A tryptophan on one of the target's strands was the landmark of this site, with flexible-looking loops nearby. The target was a bacterial RelE/ParE family toxin from a type II toxin-antitoxin system, and the binder was a 125-residue nanobody. Every structure here, and every gain, loss or tie, was computed rather than measured.

Target sequence: MKFGKSDAKRGWDELCRTATANARRAFEVLRAQPCPFPETTRQHRLKGSLRSTTFDGQSYPLWQYEVTSGGRIWYCVDEAKRIVWLLHAGPKHPKATE

Starting nanobody: DVQLVESGGGSVQAGGSLRLSCAASGKLFSTYMMGWFRQAPGKEREGVAAGLNTVDTTYYADSVKGRFTVSLDNAENTVYLQMNSLKPEDTALYYCAALDAYKSSDFEPSAIDYWGQGTQVTVSS

Here is the predicted structure of the unmutated complex.
Amino acid sequence: MKFGKSDAKRGWDELCRTATANARRAFEVLRAQPCPFPETTRQHRLKGSLRSTTFDGQSYPLWQYEVTSGGRIWYCVDEAKRIVWLLHAGPKHPKATE
Amino acid sequence: DVQLVESGGGSVQAGGSLRLSCAASGKLFSTYMMGWFRQAPGKEREGVAAGLNTVDTTYYADSVKGRFTVSLDNAENTVYLQMNSLKPEDTALYYCAALDAYKSSDFEPSAIDYWGQGTQVTVSS
Repeated sequence: MKFGKSDAKRGWDELCRTATANARRAFEVLRAQPCPFPETTRQHRLKGSLRSTTFDGQSYPLWQYEVTSGGRIWYCVDEAKRIVWLLHAGPKHPKATE
Repeated sequence: DVQLVESGGGSVQAGGSLRLSCAASGKLFSTYMMGWFRQAPGKEREGVAAGLNTVDTTYYADSVKGRFTVSLDNAENTVYLQMNSLKPEDTALYYCAALDAYKSSDFEPSAIDYWGQGTQVTVSS
């Protein structure tokens, strides 16, 4: 697991601090099965406008893992090098009025 | 609350260029996809272009690919649309839009959280 964006590292570190057990589980899941088949509601490819990302000059499918109730990890996988690239990690969005 | 304010619309002759800007006047999270829709008279509102810097993704309608470029400045909560090689069929009311990418991964009207008021683009032959 490597960080493709500085904001992903900051978001991951925050999850490790505020939701330690969930972050540990996410690390183990992404290490063991980053591209599950079949996909699940908790771990799946994104669709539509967000179905792919251009990372390091190459196009990859974009994946989502639900790390907490409402928190998200977005990542892509270099299968040839066996690297999981984290692009985003963050908690559930706060309400706009809070 | 969030308000989207468009600018840069106007009239131009075919082959010309325009640049649209849209600034968010409130707090908007970096996980919001921002982009543009357009609606010509008698037609349905259609997606034009959108982007999300967090995952380095851009989307373009086939009719504008190669001519239009969307870009986002997250620090200023601003999305731009550079429109080159304009054609009369690009004439429309252009709307800025923002979508919470946690809620939906597809930039479509029913998923949009915030709409701008629209700015008119008119391309004469």

Numbering is sequential along each chain and follows no antibody scheme. Initially that tryptophan, target W74, touched binder T31 in CDR1, L52, T54 and V55 in CDR2, and A101 and Y102 in CDR3. All mutations below were in the binder.

The first mutant combined T57S and Y59F in CDR2. T57 had touched target L50 and hydrogen-bonded to the target S52 backbone, while Y59 grazed target S49. Predicted affinity improved, and the pair became the running best. S57 kept the hydrogen bond but left L50, and F59 settled against S49. Dropping the tyrosine hydroxyl may have helped the ring fit, though neither mutation was tested alone.

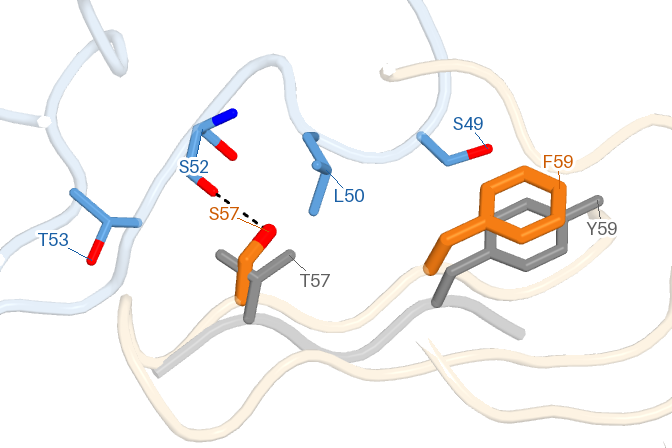
T57S and Y59F near target S49, L50 and S52, with old side chains gray, new ones orange and target residues blue. Dashes in these pictures mark polar contacts in a single prediction; the discussion ignores those that don't recur across predictions.

S105N changed a CDR3 serine that lay against target L46 and L50, hydrogen-bonded to the K47 backbone, and paired backbone to backbone with S49 and L50. Against the running best, it lost on predicted affinity. The asparagine added contact with K47, but the L50 backbone bond disappeared, as did a bond from binder D106 to target S49. In this background, the larger side chain apparently strained the pairing.

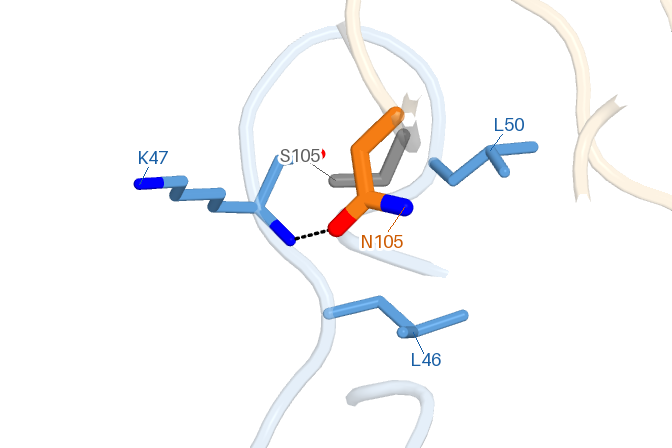
S105N beside target L46, K47 and L50.

S105K put lysine in the same spot against the target's L46 to L50 loop. Modelled binding deteriorated sharply. The lysine only brushed target K47, and binder D106 and F107 lost bonds to target S49. A long, positive side chain probably could not fit so close to that backbone.

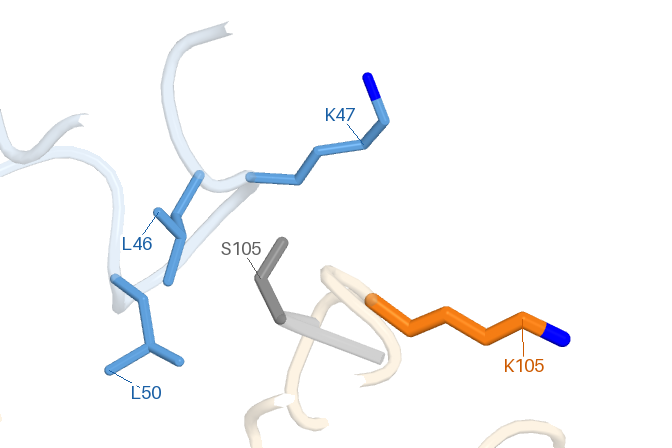
S105K beside target L46, K47 and L50.

N53S with S105G removed that serine's side chain and altered a CDR2 residue whose backbone bonded to target K5. Relative to the running best, predicted binding fell steeply. S53 kept its bond and G105 kept the backbone pairing, but the contacts with target L46 and K47 went, along with packing against L50. That suggested the serine side chain mattered, although N53S may have contributed.

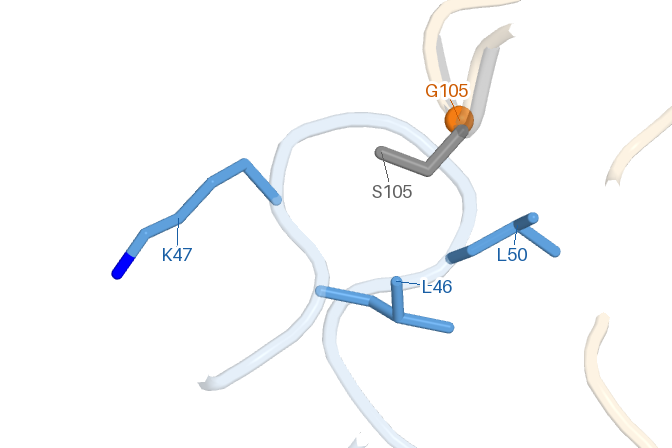
S105G with target L46, K47 and L50.

Y32R with S105A took away just the serine's hydroxyl and replaced a CDR1 tyrosine that skimmed target H93 and A96. Computed affinity was greatly reduced. R32 found no stable partner, and A105 retained only a glancing contact with target L50. Position 105 seemed to need a compact polar group, though the arginine could have shared the blame.

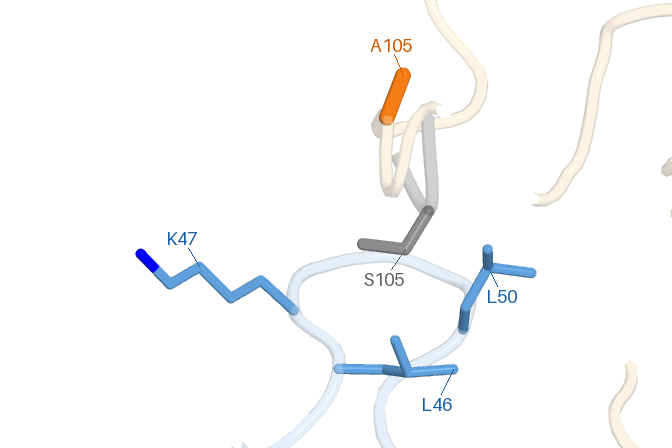
S105A with target L46, K47 and L50.

The next mutant paired M33I, at a CDR1 methionine resting on target L50, with S105N against the same target loop. It beat the running best on predicted affinity, and both mutations were carried forward. I33 stayed on L50, while N105 kept the full backbone pairing and bonded through its side chain to the target G48 and L50 backbones. Since S105N alone had lost, M33I made the difference in this pair, perhaps by seating the loop where the amide could reach it. M33I by itself was never tested.

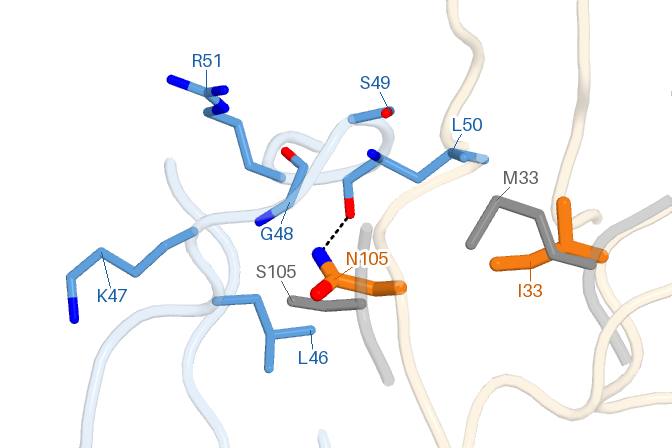
M33I and S105N around target residues L46 to R51.

F29P replaced a CDR1 phenylalanine that by then leaned on target H93. Modelled binding improved, and the proline joined the running best. It lay against target P94, K95 and A96, and binder K27 gained a backbone pairing with target T97. Proline restricts the backbone, which plausibly shaped CDR1 to follow the target's C-terminal tail.

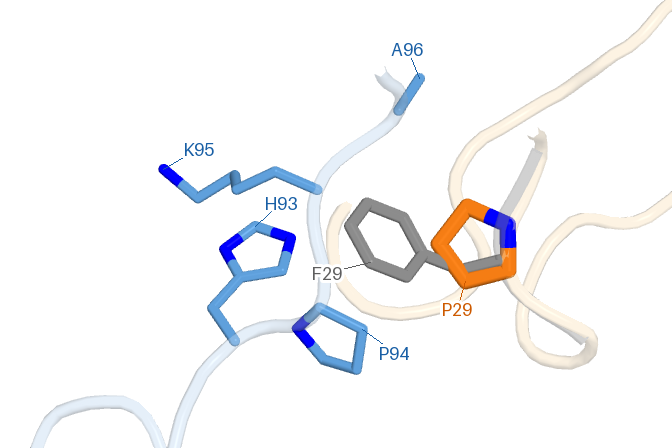
F29P beside target H93, P94, K95 and A96.

F107L altered a CDR3 residue that held target S49 only through its own backbone. Predicted binding stayed about level with the running best, so the mutation was not kept. Leucine preserved the bond and added packing against target S49 and L50, with no evident benefit.

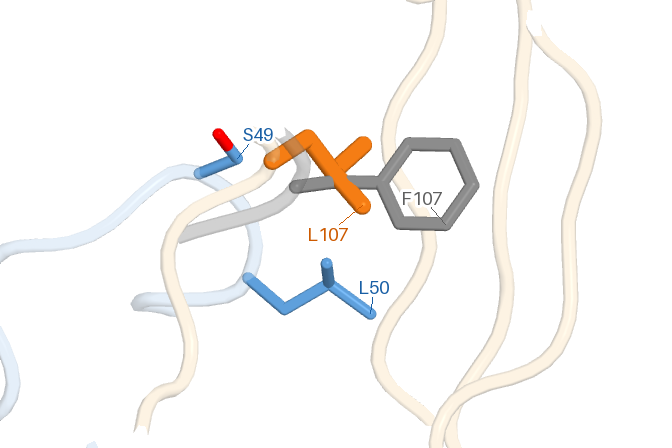
F107L near target S49 and L50.

D56S with F107Q changed that position again, plus a CDR2 aspartate that made a salt bridge with target K5 and backbone bonds with target T53 and T54. Predicted affinity dropped. S56 offered K5 only a hydrogen bond and lost the pairing with target T54. Q107 moved against target G48 and S49, while binder N105 let go of G48. Either the missing charge or the rearranged CDR3 could have been responsible.

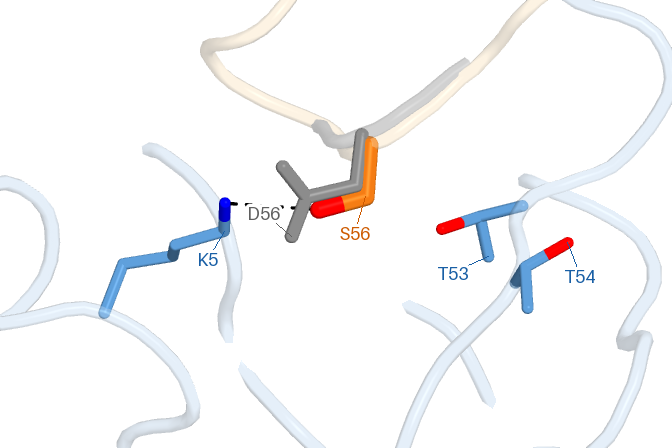
D56S with target K5, T53 and T54.

P29I and Y114H replaced the proline on target P94 to A96 and a CDR3 tyrosine on target A96. This mutant lost to the running best on computed affinity. I29 touched target H93 instead, H114 hardly reached target T97, and the bonds from binder D1 and K27 to target E98 and T97 vanished. A looser hold on the tail was the likely cost.

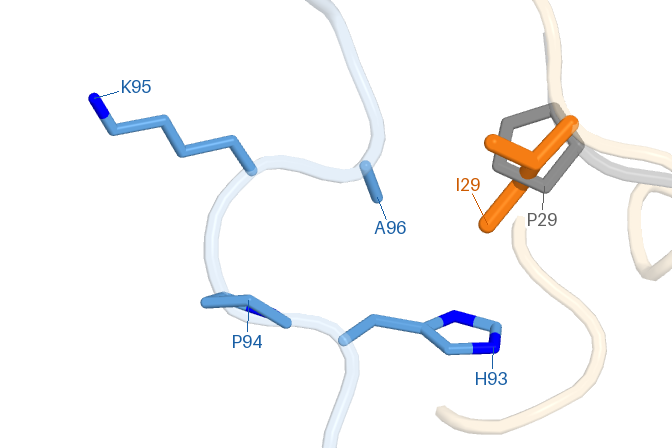
P29I beside target H93 to A96.

D56K with Y102L reversed the charge facing target K5 and replaced a CDR3 tyrosine that touched target R72, W74, H88, H93 and P94 and hydrogen-bonded to H88. Modelled binding deteriorated badly. K56 kept its backbone bonds and touched target F55 but had no salt bridge, while L102 reached only R72 and W74. Charge repulsion and the missing ring were both plausible causes.

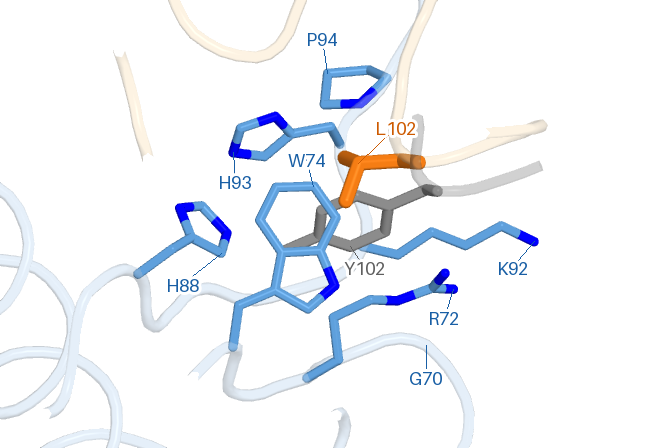
Y102L among target R72, W74, H88, H93 and P94.

F107M returned to the phenylalanine whose backbone bonded to target S49. Relative to the running best, predicted binding was essentially unchanged, and F107 stayed. Methionine kept the bond and rested against S49. As with leucine, the backbone seemed to matter more than the choice of hydrophobic side chain.

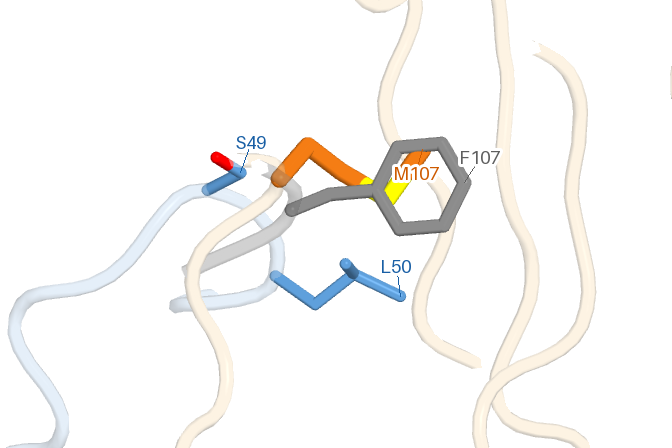
F107M near target S49 and L50.

I33V trimmed a carbon from the isoleucine on target L50. Computed affinity was about the same, so I33 was retained. Valine still reached L50, suggesting that either beta-branched side chain was enough.

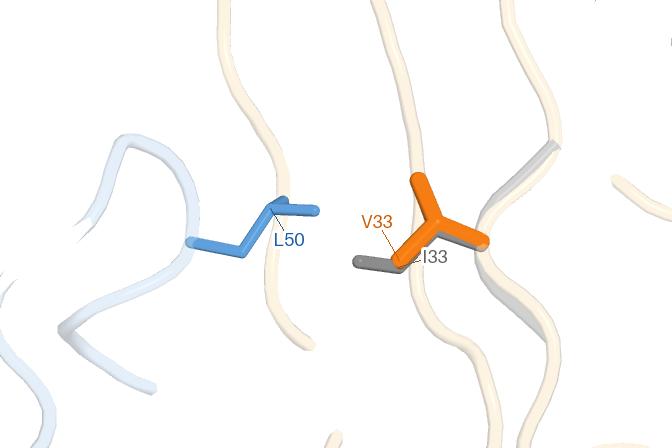
I33V against target L50.

P29E with D100K changed the tail-facing proline and a CDR3 aspartate that touched and hydrogen-bonded to target H93. The mutant lost heavily to the running best on predicted affinity. E29 merely grazed target K92, K100 had no lasting contact, and binder D1, K27 and Y32 lost their hold on the tail. Both mutations removed tail contacts, so either or both could explain the loss.

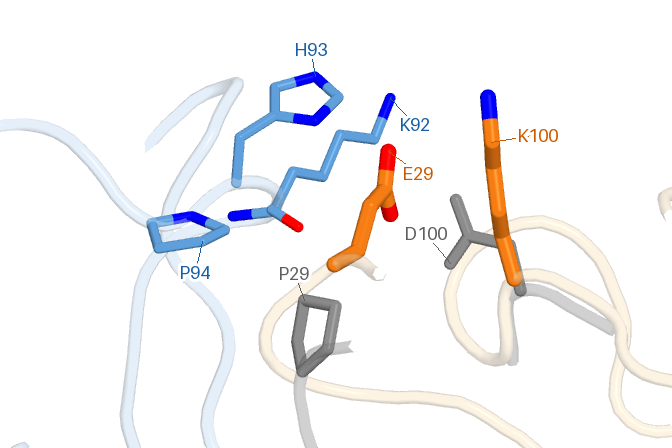
P29E and D100K near target K92, H93 and P94, with the old binder laid onto the new pose.

G51Y and T54L enlarged two CDR2 residues, a glycine that brushed target L50 and a threonine lying on target W74 and H88. Modelled binding fell far below the running best. L54 kept those partners, but Y51 found none, and the nanobody shifted and lost bonds to the tail. The added bulk probably did not fit the earlier arrangement.

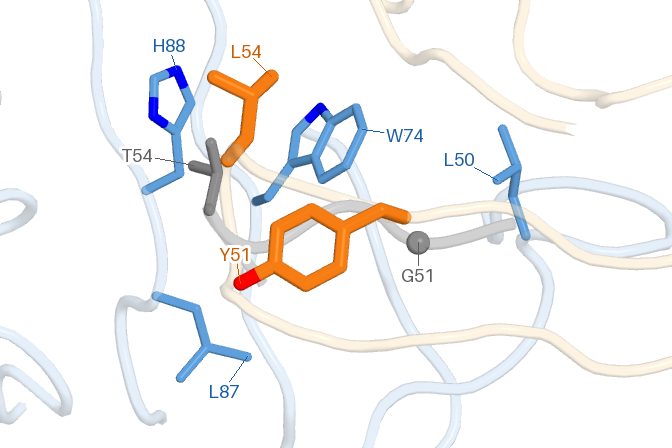
G51Y and T54L with target L50, W74, L87 and H88.

I33V, facing target L50, came back alongside V55Q, at a CDR2 valine nestled among target L62, W74 and L87. Relative to the running best, predicted binding deteriorated severely. The complex could not be modelled reliably, leaving no contacts to interpret. Because I33V alone had been neutral, V55Q was the likely cause, presumably by putting a polar amide into a hydrophobic patch.

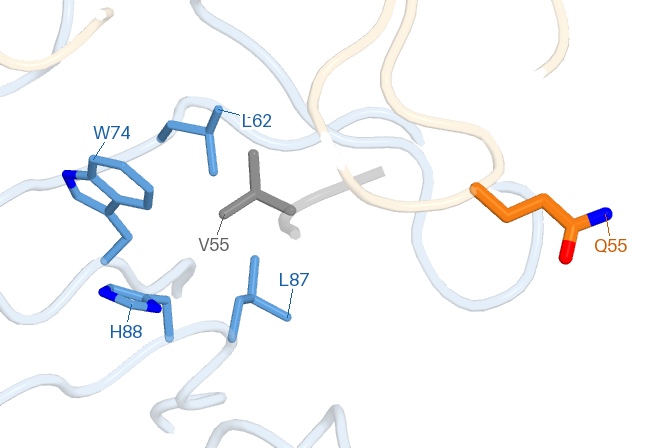
V55Q among target L62, W74 and L87, with the mutant laid onto the earlier design's pose.

Y32H and Y102R replaced two tyrosines, the first on target A96 and the second spanning target R72, W74, H88, H93 and P94. Predicted affinity was reduced. H32 made no steady contact. R102 kept R72 and W74 and formed a salt bridge with target E98, but left both histidines and P94. The new charge pair apparently could not repay the lost aromatic contacts.

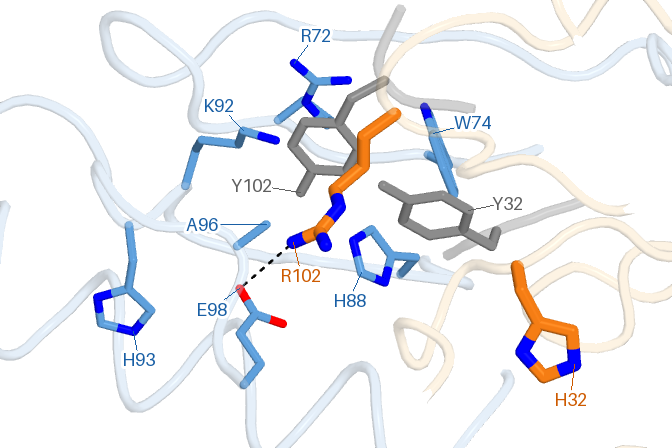
Y32H and Y102R with target R72, W74, H88, H93, A96 and E98.

P29W with G51E swapped out the proline on target P94 to A96 and the glycine near target L50. Against the running best, it lost on modelled affinity. W29 only skimmed P94, E51 came no closer to packing on L50, and the bonds to target T97 and E98 were gone. A big ring seemed a poor substitute for proline's shape, though the glutamate may also have hurt.

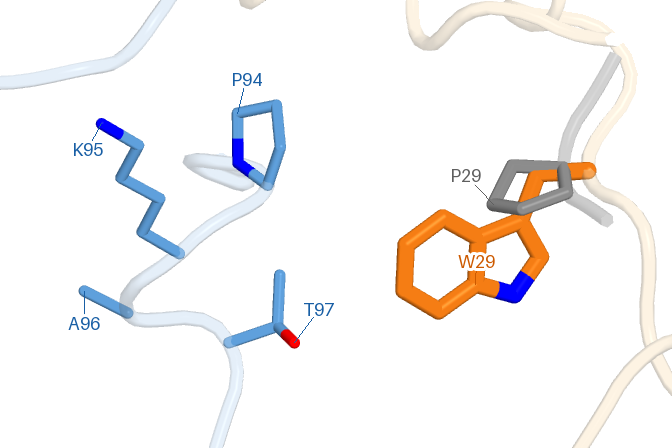
P29W beside target P94 to T97.

F59H and D100Q altered the phenylalanine on target S49 and L50 and the aspartate bonded to target H93. Predicted binding deteriorated greatly. No dependable model of the complex emerged, so contacts could not explain the result or divide the blame.

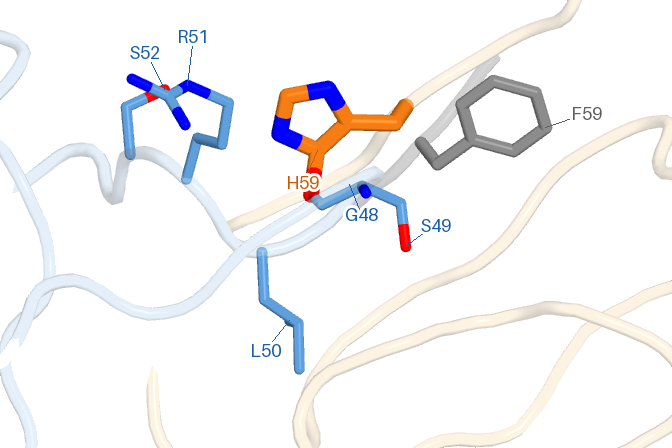
F59H near target G48 to S52.

The best design overall was the one reached with F29P, carrying F29P, M33I, T57S, Y59F and S105N. Its interface was modelled with confidence, and its predicted binding was far better than that of the starting nanobody.

Final sequence: DVQLVESGGGSVQAGGSLRLSCAASGKLPSTYIMGWFRQAPGKEREGVAAGLNTVDSTFYADSVKGRFTVSLDNAENTVYLQMNSLKPEDTALYYCAALDAYKSNDFEPSAIDYWGQGTQVTVSS

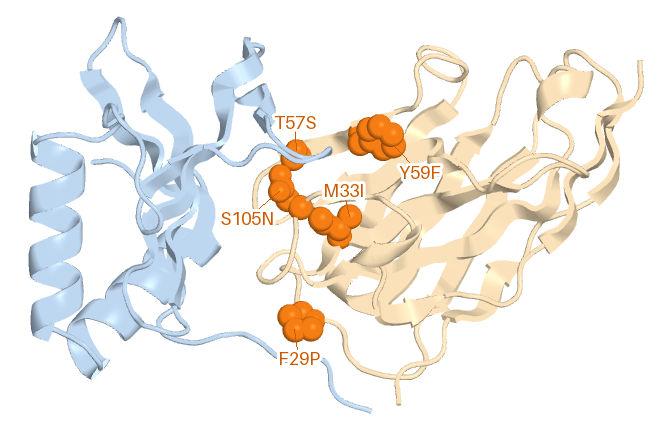
The whole final complex, with the target pale blue, the binder pale orange and side chains that differ from the start as orange spheres.

Taken together, the predictions favored a binder that covered the W74 patch and held both the L46 to L50 loop and the tail of the target. On the patch, that meant a small hydrophobic residue at binder position 55 and a tyrosine at 102 reaching from target W74 to H88 and H93, with binder D56 supplying a negative charge for target K5. Along the loop, they favored a compact hydrogen-bonding side chain at 105, with asparagine paying off when isoleucine or valine sat at 33, plus the binder's S57 and F59 pair. Position 107 accepted phenylalanine, leucine or methionine. At the tail, they favored proline at 29, supported by binder Y32, D100 and Y114.

The predictions argued against lysine, glycine or alanine at 105, glutamine at 55, added bulk at 51, charge reversal at 56 or 100, and replacing binder P29 or Y102. Apart from S105K, those warnings came from double mutants, so they apply most firmly to the pairs that were tried.